Interviewer: The target is a DUF961 domain-containing protein from Eubacteriales.

Target sequence: MSKLVGFRRFTSKKNGKDYCVAEVVTPFNQRELNAGAVGSKTEQVFMPENQYDLLKTSDIGKELQFDYELSGGRAYLVNVTVK

Starting antibody Fv, numbered sequentially along each chain: VH: EVQLVESGGGLVQPGGSLRLSCAASGFTSSNSLTNWVRQAPGKGLEWVGEIAIFGPDETTHYAESVKGRFTISRDDSKNSLYLQMNSLKTEDTAVYYCARLYFIYDSSSGRYRRQFPWGQGTTVTVSS VL: DIVMTQTPLSLSVTPGQPASISCKSSQSLLWSNGKTLLNWVLQKPGQSPQRLIYEASKRYSGVPDRFSGSGSGTDFTLKISRVEAEDVGVYYCMQTFGQYTFGQGTKLEIK

The predicted pose of the binder on its target:
């Protein structure tokens, strides 16, 4: 379960396109804990294009649910829900 | 819907170079996976490589048979991907396809739908 | 690499009769979220490949319901309940669990 700690819109200097990124805190998984990880990790999650307006200031500290589709050994984020 | 058109195929001598393009038109997603797949004459499908796009970032991977010789790149200004092929061999002779996995939001169902178009292909012939 | 093995490699069917194609993978295609990452594609004569089935059994939009996929783990089947003339071509299973690999193809012909 991932906790929202920030989010921002920006225009990438690399390609000139507009993006929305969520900053989240996520618990380490069991393999990471067994390897000596402590606390939580931070992750950046690029929001689906149709959800750039989903997150509000009042959502800081809430949990996010991420829905993924899988292909080629990779997970593709297709939906975000604020809990 | 995204439509894909490959181009840049042709006849080239062994050791030569060629750049293929995969141009996309229509709606595009911020996250996608595009694969290059080839088909030698009379043969089946063979994966060549991929570019996975996550917002402004990407990663690439290649089949062992082409690693070090082929490079996939993106040009967002043209909504295109390229397959740069160097040090070509006769066994690289094939029709080259791009195929893209992406997801489009369906507001009527409230769900994403998986899309996986393939282009029409472009022919590369490597011959003396 | 995950090896995909199709049988038969060639199939000749009377119009209106069923057809069945088998695909076996060298390892399980079951992902930890419960999804099975097996796909079927069709390449009609003179055309590029087109998608048919994903997640072993789900049809892409526009694919006729006479096509059905089944199986789990390492053993998969594509069935066509009533073969039509437009169904001729080469059928490939394709795994998306890792870097893509394809079966050898099954050529479907009309008697």
């Amino acid at each position: 379960m991932s906790k929202l700690v920030g989010f921002r819109r920006f225009t990438s200097k690399k390609n000139g396109k507009d993006y929305c990124v969520a900053e989240v805190v996520t618990p380490f998984n069991q393999r990471e804990l067994n390897a000596g990880a402590v606390g939580s990790k931070t992750e950046q999650v690029f929001m689906p294009e149709n959800q750039y307006d989903l997150l509000k200031t009042s959502d800081i500290g809430k949990e996010l649910q991420f829905d993924y589709e899988l292909s080629g050994g990779r997970a593709y984020l297709v939906n975000v829900t604020v809990k | 819907e995204v439509q894909l058109v490959e181009s840049g195929g042709g006849l080239v001598q062994p050791g030569g170079s060629l750049r293929l393009s995969c141009a996309a038109s229509g709606f595009t997603s911020s996250n996608s996976l595009t694969n290059w797949v080839r088909q030698a004459p009379g043969k089946g499908l063979e994966w060549v490589g991929e570019i996975a796009i996550f917002g402004p970032d990407e990663t690439t991977h290649y089949a062992e048979s082409v690693k070090g010789r082929f490079t996939i790149s993106r040009d967002d200004s043209k909504n295109s991907l390229y397959l740069q092929m160097n040090s070509l061999k006769t066994e690289d002779t094939a029709v080259y396809y791009c195929a893209r996995l992406y997801f489009i939001y369906d507001s009527s169902s409230g769900r994403y739908r998986r899309q996986f178009p393939w282009g029409q292909g472009t022919t590369v012939t490597v011959s003396s | 690499d995950i090896v995909m093995t199709q049988t038969p490699l060639s199939l000749s069917v009377t119009p209106g009769q069923p057809a069945s194609i088998s695909c076996k993978s060298s390892q399980s295609l079951l992902w930890s979220n419960g999804k099975t990452l097996l796909n079927w594609v069709l390449q009609k004569p003179g055309q590029s490949p087109q998608r048919l089935i994903y997640e072993a059994s789900k049809r892409y939009s526009g694919v006729p319901d006479r096509f059905s996929g089944s199986g789990s783990g390492t053993d998969f089947t594509l069935k066509i309940s009533r073969v039509e003339a437009e169904d001729v071509g080469v059928y490939y299973c394709m795994q998306t669990f890792g870097q893509y690999t394809f079966g050898q193809g099954t050529k479907l012909e009309i008697k």

Designer: All structures and binding outcomes here are computed predictions, not measurements.

Interviewer: With H: and L: marking the antibody's heavy and light chains, and target residues unprefixed, the first step is H:I53E. What happens?

Designer: H:I53, in CDR-H2, has no stable contact with the target. The variant is predicted to bind much more tightly and becomes the current lead. The glutamate makes no lasting contact either. Elsewhere, H:H61 gains packing against R74 while H:L33 eases away from S71 and Y76, but these shifts do not explain so large a gain.

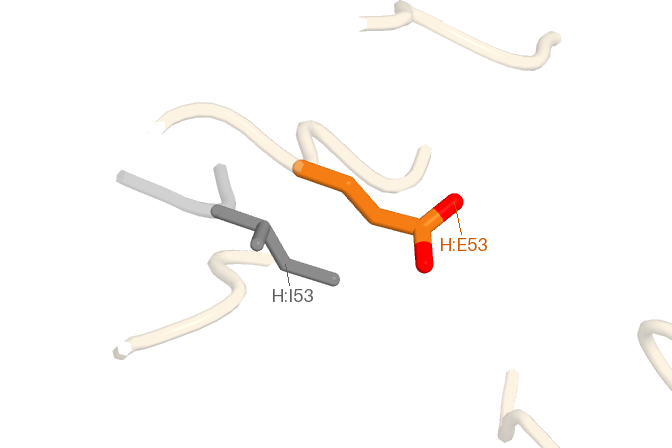
The H:I53E site, with the old side chain gray and the new orange; target residues, blue in close-ups, are too distant to appear. Only one of the repeated predictions is pictured each time, with dashes for its possible hydrogen bonds; the text goes by what most predictions agree on, which may be fewer bonds.

Interviewer: What about H:L33I, in CDR-H1?

Designer: The leucine now only grazes S71 and Y76. Predicted binding is about the same, so leucine stays. Isoleucine rests against Y76, suggesting that either aliphatic shape fits beside that ring.

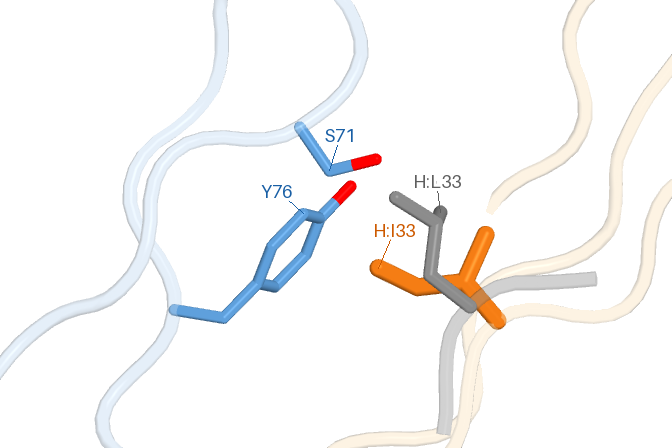
H:L33I beside target residues S71 and Y76.

Interviewer: How does H:Y105Q fare in CDR-H3?

Designer: The tyrosine lies against N50, Q51 and N79 and hydrogen-bonds to the V78 backbone. Modelled affinity hardly moves, and the replacement is not kept. Glutamine preserves the backbone bond and the packing with N50 and Q51, and also bonds to N50, so the ring seems dispensable.

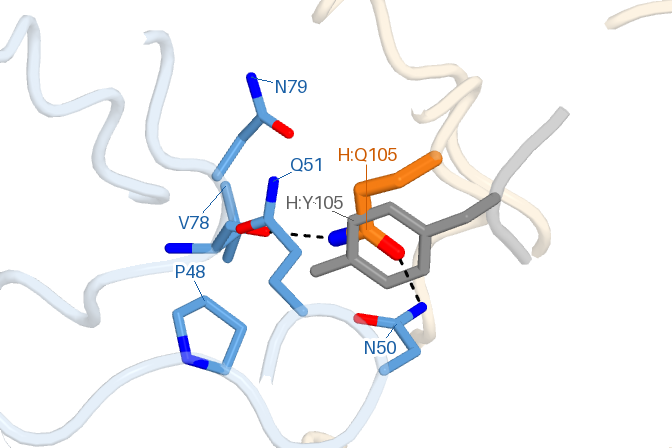
H:Y105Q with target residues N50, Q51, V78 and N79.

Interviewer: And L:L37Y, in CDR-L1?

Designer: The leucine sits against L70. With tyrosine, the design is predicted to bind more tightly and becomes the current lead. The new residue keeps that packing and adds hydrogen bonds to E69 and the L70 backbone, while H:Y112 also engages E69. The likely benefit is a hydroxyl that reaches polar partners without sacrificing hydrophobic contact.

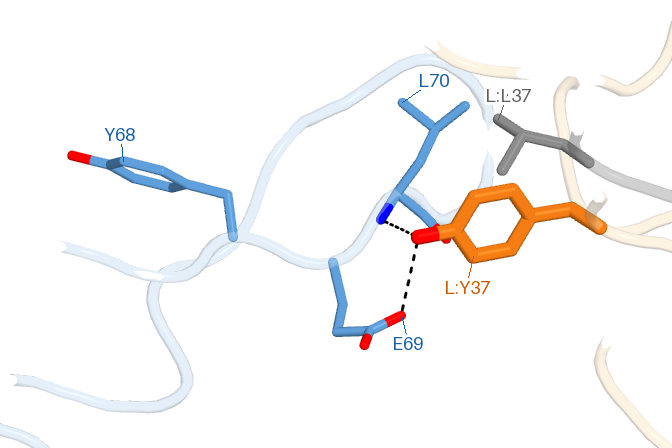
L:L37Y with target residues Y68, E69 and L70.

Interviewer: What comes of H:S29R/H:Y112F/L:Y100R?

Designer: H:S29 hydrogen-bonds to E49 and L:Y100 to S71, while H:Y112 bonds to E69 and lies against E69, V78 and N79. The combination is predicted to bind more weakly and is dropped. Both arginines merely brush the former partners, and phenylalanine retains only N79. The lost hydrogen bonds probably matter, though no single replacement can be blamed.

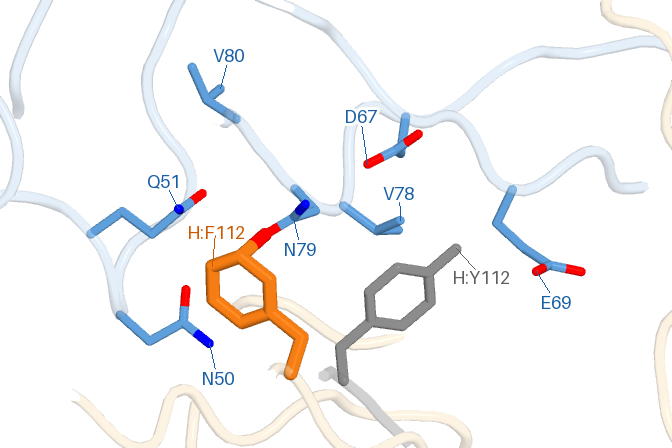
H:Y112F with target residues including D67, E69, V78 and N79.

Interviewer: What does L:Y100L do alone?

Designer: It replaces the CDR-L3 tyrosine that bonds to S71. This variant is predicted to bind far more weakly, so tyrosine stays. Leucine finds no steady partner, H:Y112 lets go of E69, and L:N33 loses its bond to the Y68 backbone. The tyrosine's reach and hydroxyl may help seat the neighbouring loops too.

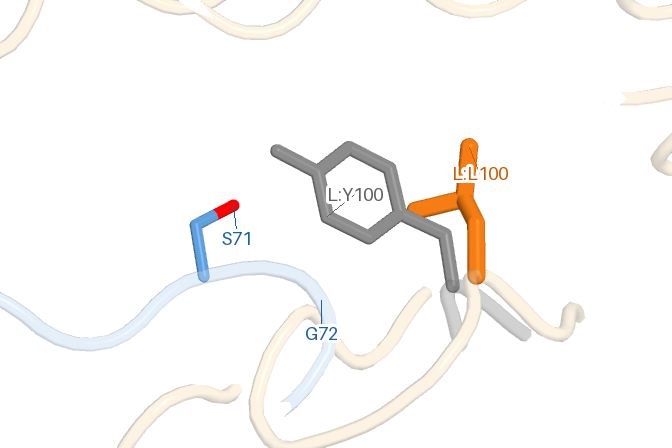
L:Y100L near target residues S71 and G72.

Interviewer: The next step is H:P56T, in CDR-H2. What does the proline touch?

Designer: It nestles against Y19 and F46. The threonine version is predicted to bind more weakly and is set aside. It touches the same rings, so contacts do not explain the difference. Proline's rigidity may hold the loop in a useful shape.

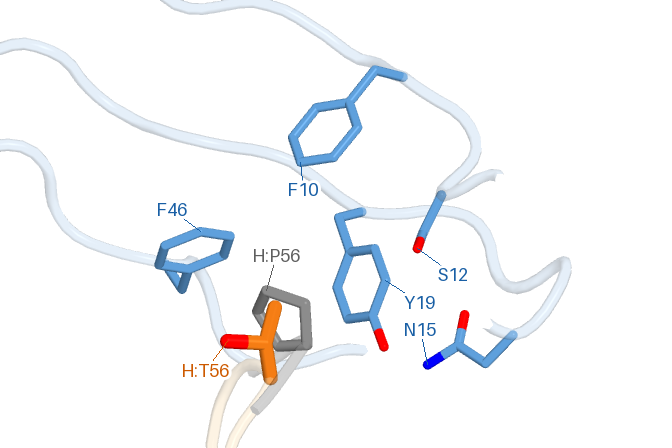
H:P56T with target residues including Y19 and F46.

Interviewer: And L:T96S, in CDR-L3?

Designer: The threonine's backbone hydrogen-bonds to that of G72. With serine, the Fv is predicted to bind much more weakly, and threonine stays. Serine bonds to E69 instead, while H:Y112 and L:W31 lose contact with that glutamate. Threonine's extra methyl group plausibly keeps the backbone aligned with G72.

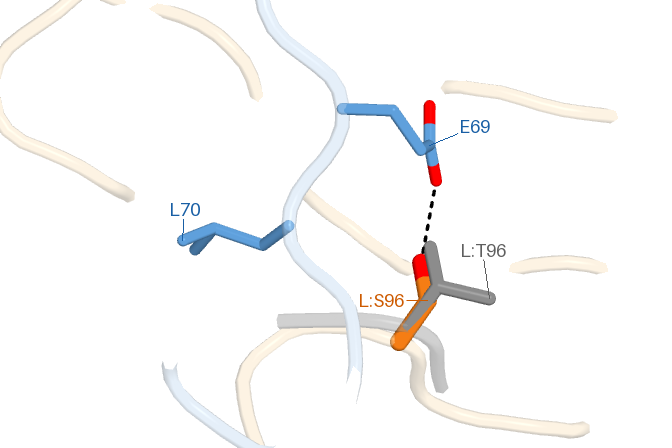
L:T96S near target residues E69 and L70, with the old binder laid onto the new pose.

Interviewer: How does H:N31D/H:G55Q/L:K35R compare?

Designer: H:N31 only skims M47, P48, E49 and L77, and H:G55 skims Y19 and F46, while L:K35 forms a salt bridge with E69. The variant is predicted to bind more tightly, making it the current lead. H:D31 meets P48 and bonds to the E49 backbone, despite the nearby like charge. H:Q55 also meets P48 and bonds to Y52, and L:R35 keeps the salt bridge. A fuller grip on the P48 loop may be responsible, but the individual contributions are not separated.

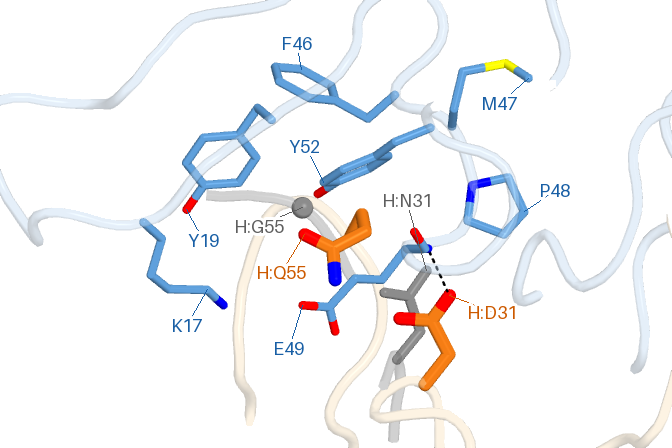
H:N31D/H:G55Q with target residues including P48, E49 and Y52.

Interviewer: What does H:L33I do in this background?

Designer: Here the leucine leans on Y76. Computed binding is again essentially unchanged, and leucine remains. Isoleucine covers the same ring, so the position of the branch appears unimportant.

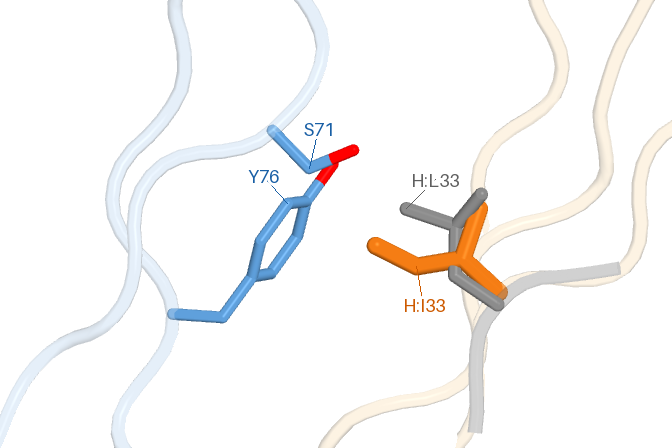
H:L33I next to target residues S71 and Y76.

Interviewer: And H:R114Q, in CDR-H3?

Designer: The arginine forms a salt bridge with E69. The variant is predicted to bind about equally well, leaving the current lead in place. Glutamine has no persistent contact. Perhaps the bridge is expendable because L:R35, L:Y37 and H:Y112 already attend to E69.

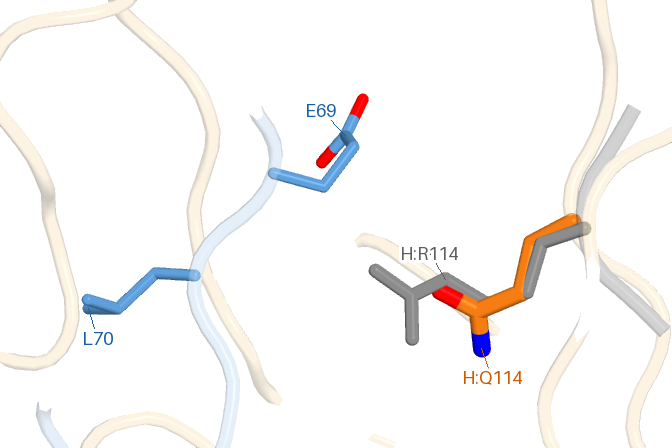
H:R114Q with target residues E69 and L70.

Interviewer: H:E53I restores the starting residue. What follows?

Designer: The glutamate has no regular partner on the target. Predicted affinity stays about level, and glutamate is retained. Isoleucine has no partner either, although H:Q55 loses its bond to Y52. The large effect in the first step apparently depends on the surrounding sequence, for reasons the contacts do not reveal.

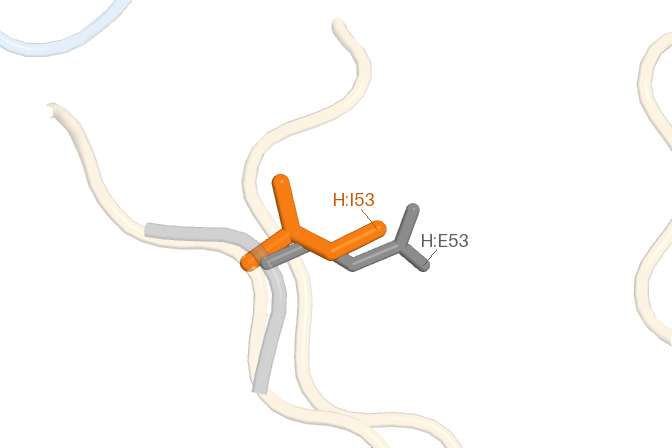
H:E53I, with no target residue near enough to be drawn.

Interviewer: What about H:S29L/H:P56Y/L:N33M?

Designer: H:S29 now grazes N50, H:P56 lies against Y19 and F46 with a backbone bond to Y19, and L:N33 bonds to the Y68 backbone. This set is predicted to bind far more weakly and is discarded. Its placement on the target is too uncertain to describe new contacts. Losing proline may contribute, as H:P56T suggests.

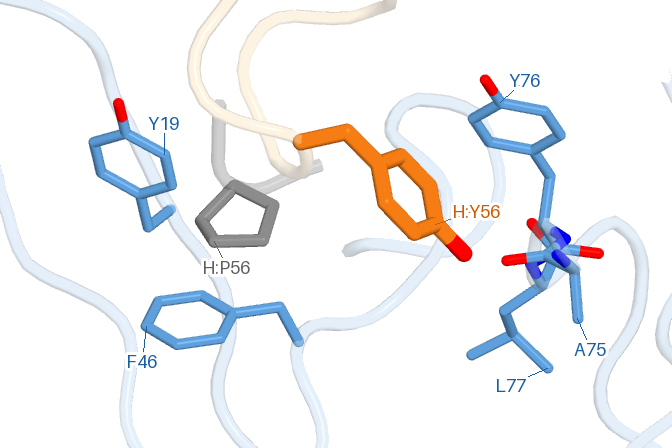
H:P56Y near target residues including Y19, F46 and Y76, with the variant laid onto the earlier design's pose.

Interviewer: And H:D31N/H:F54Y/L:N33R?

Designer: H:D31 contacts P48 and the E49 backbone, H:F54 rests on Y76, and L:N33 bonds to the Y68 backbone. The result is predicted to bind much more weakly, so the current lead stands. Asparagine keeps P48 but bonds to N50, tyrosine adds V78, and arginine lies against Y68 without the bond. Giving up bonds to the target's backbone could be the cost, though the replacements cannot be judged separately.

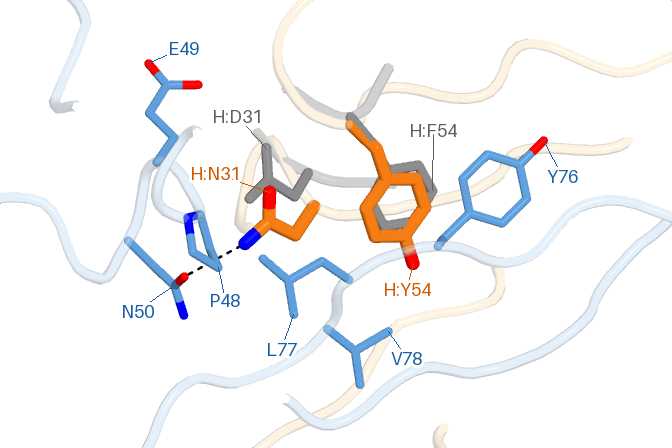
H:D31N/H:F54Y with target residues including P48, E49, N50, Y76 and V78.

Interviewer: How does H:F54Y/H:Y105R/L:Y37L turn out?

Designer: H:F54 touches Y76, H:Y105 now scarcely reaches N79, and L:Y37 bonds to E69 and the L70 backbone. The design is predicted to bind more weakly and is not adopted. H:Y54 adds V78 and H:R105 bonds to N79, but L:L37 offers only packing with L70, and L:W31 loses Y68, E69 and A75. That fits the earlier benefit of L:Y37, without clearing the other replacements.

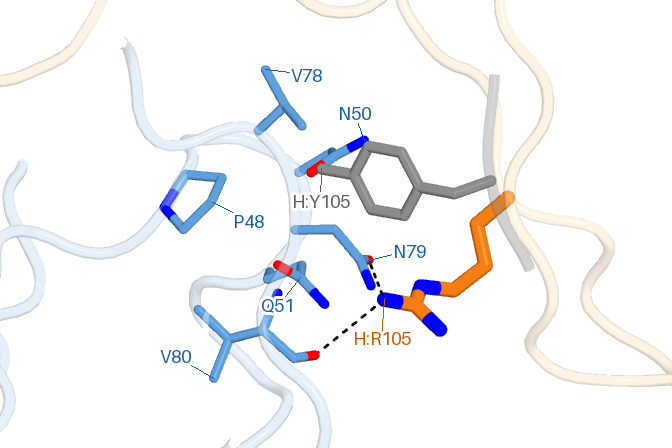
H:Y105R with target residues including N50, Q51, V78 and N79.

Interviewer: What happens with H:F103Y/H:Y105H/L:G98S?

Designer: H:F103 presses against E69 and V78, while H:Y105 brushes N79 and L:G98 brushes G72 and G73. This combination is predicted to bind more weakly, so none of it carries forward. H:Y103 keeps V78 and bonds to E69, histidine has no stable contact, and serine only skims S71 and G72. Since H:Y112 loses E69, the new tyrosine may compete with it, though this step cannot isolate that.

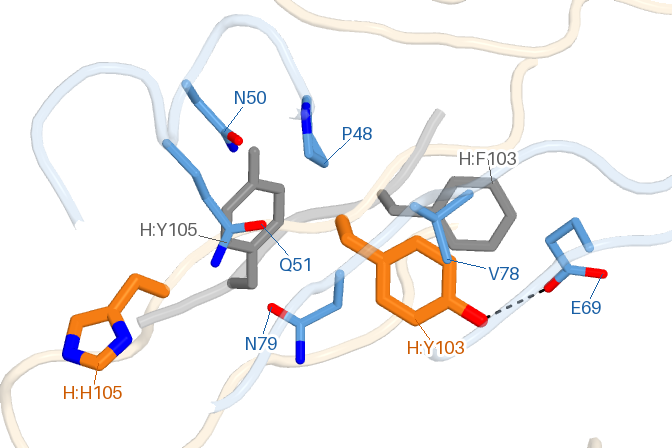
H:F103Y/H:Y105H with target residues including E69, V78 and N79.

Interviewer: And H:Q55F/H:Y112F/L:N33L?

Designer: H:Q55 touches P48 and bonds to Y52. H:Y112 spans D67, E69, V78 and N79, bonding to E69, and L:N33 bonds to the Y68 backbone. The variant is predicted to bind far more weakly and is left behind. H:F55 and L:L33 find no lasting partners, and H:F112 lies against N50, Q51 and N79. Each replacement removes a hydrogen-bonding group, which probably accounts for their joint cost.

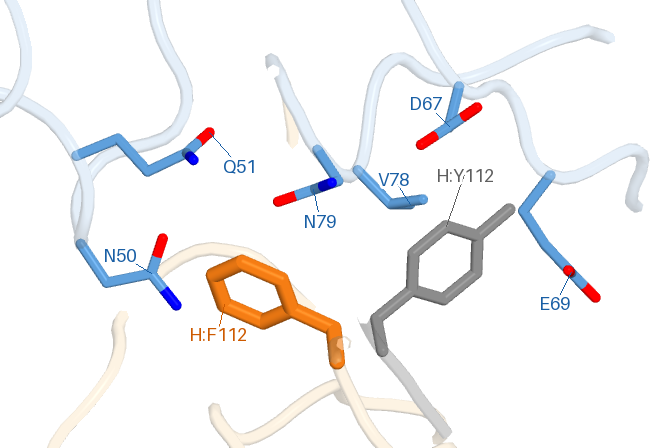
H:Y112F with target residues including N50, Q51, E69 and N79.

Interviewer: Which design is best overall?

Designer: The one carrying H:N31D/H:I53E/H:G55Q/L:K35R/L:L37Y, which is predicted to bind much more tightly than the start.

Its sequence is: VH: EVQLVESGGGLVQPGGSLRLSCAASGFTSSDSLTNWVRQAPGKGLEWVGEIAEFQPDETTHYAESVKGRFTISRDDSKNSLYLQMNSLKTEDTAVYYCARLYFIYDSSSGRYRRQFPWGQGTTVTVSS VL: DIVMTQTPLSLSVTPGQPASISCKSSQSLLWSNGRTYLNWVLQKPGQSPQRLIYEASKRYSGVPDRFSGSGSGTDFTLKISRVEAEDVGVYYCMQTFGQYTFGQGTKLEIK

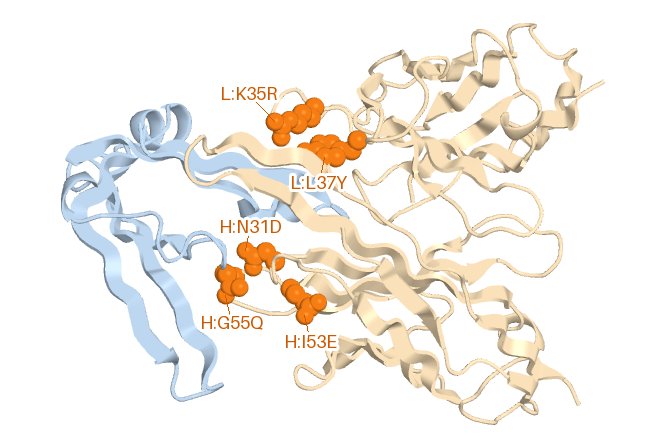
The whole final complex, with the target pale blue, the binder pale orange and side chains that differ from the start as orange spheres.

Interviewer: So what does this target want from a binder?

Designer: The predictions favor hydrogen bonds and aromatic packing along the stretch from Y68 to G73. That means tyrosines at L:37 for E69 and L70 and at L:100 for S71, plus threonine at L:96, whose backbone pairs with G72. Combined replacements also point to H:Y112 and L:N33. L:W31 and L:F97 cover this stretch and H:E50 pairs with R74, though none of these is varied.

On the adjoining surface, they favor proline at H:56 against Y19 and F46 and, less certainly, polar H:D31 and H:Q55 around P48. Leucine or isoleucine serves at H:33, and glutamine is tolerated at H:105 or H:114. They argue against trimming L:T96 to serine, giving up the proline, or trading well-placed hydrogen-bonding side chains for purely hydrophobic ones.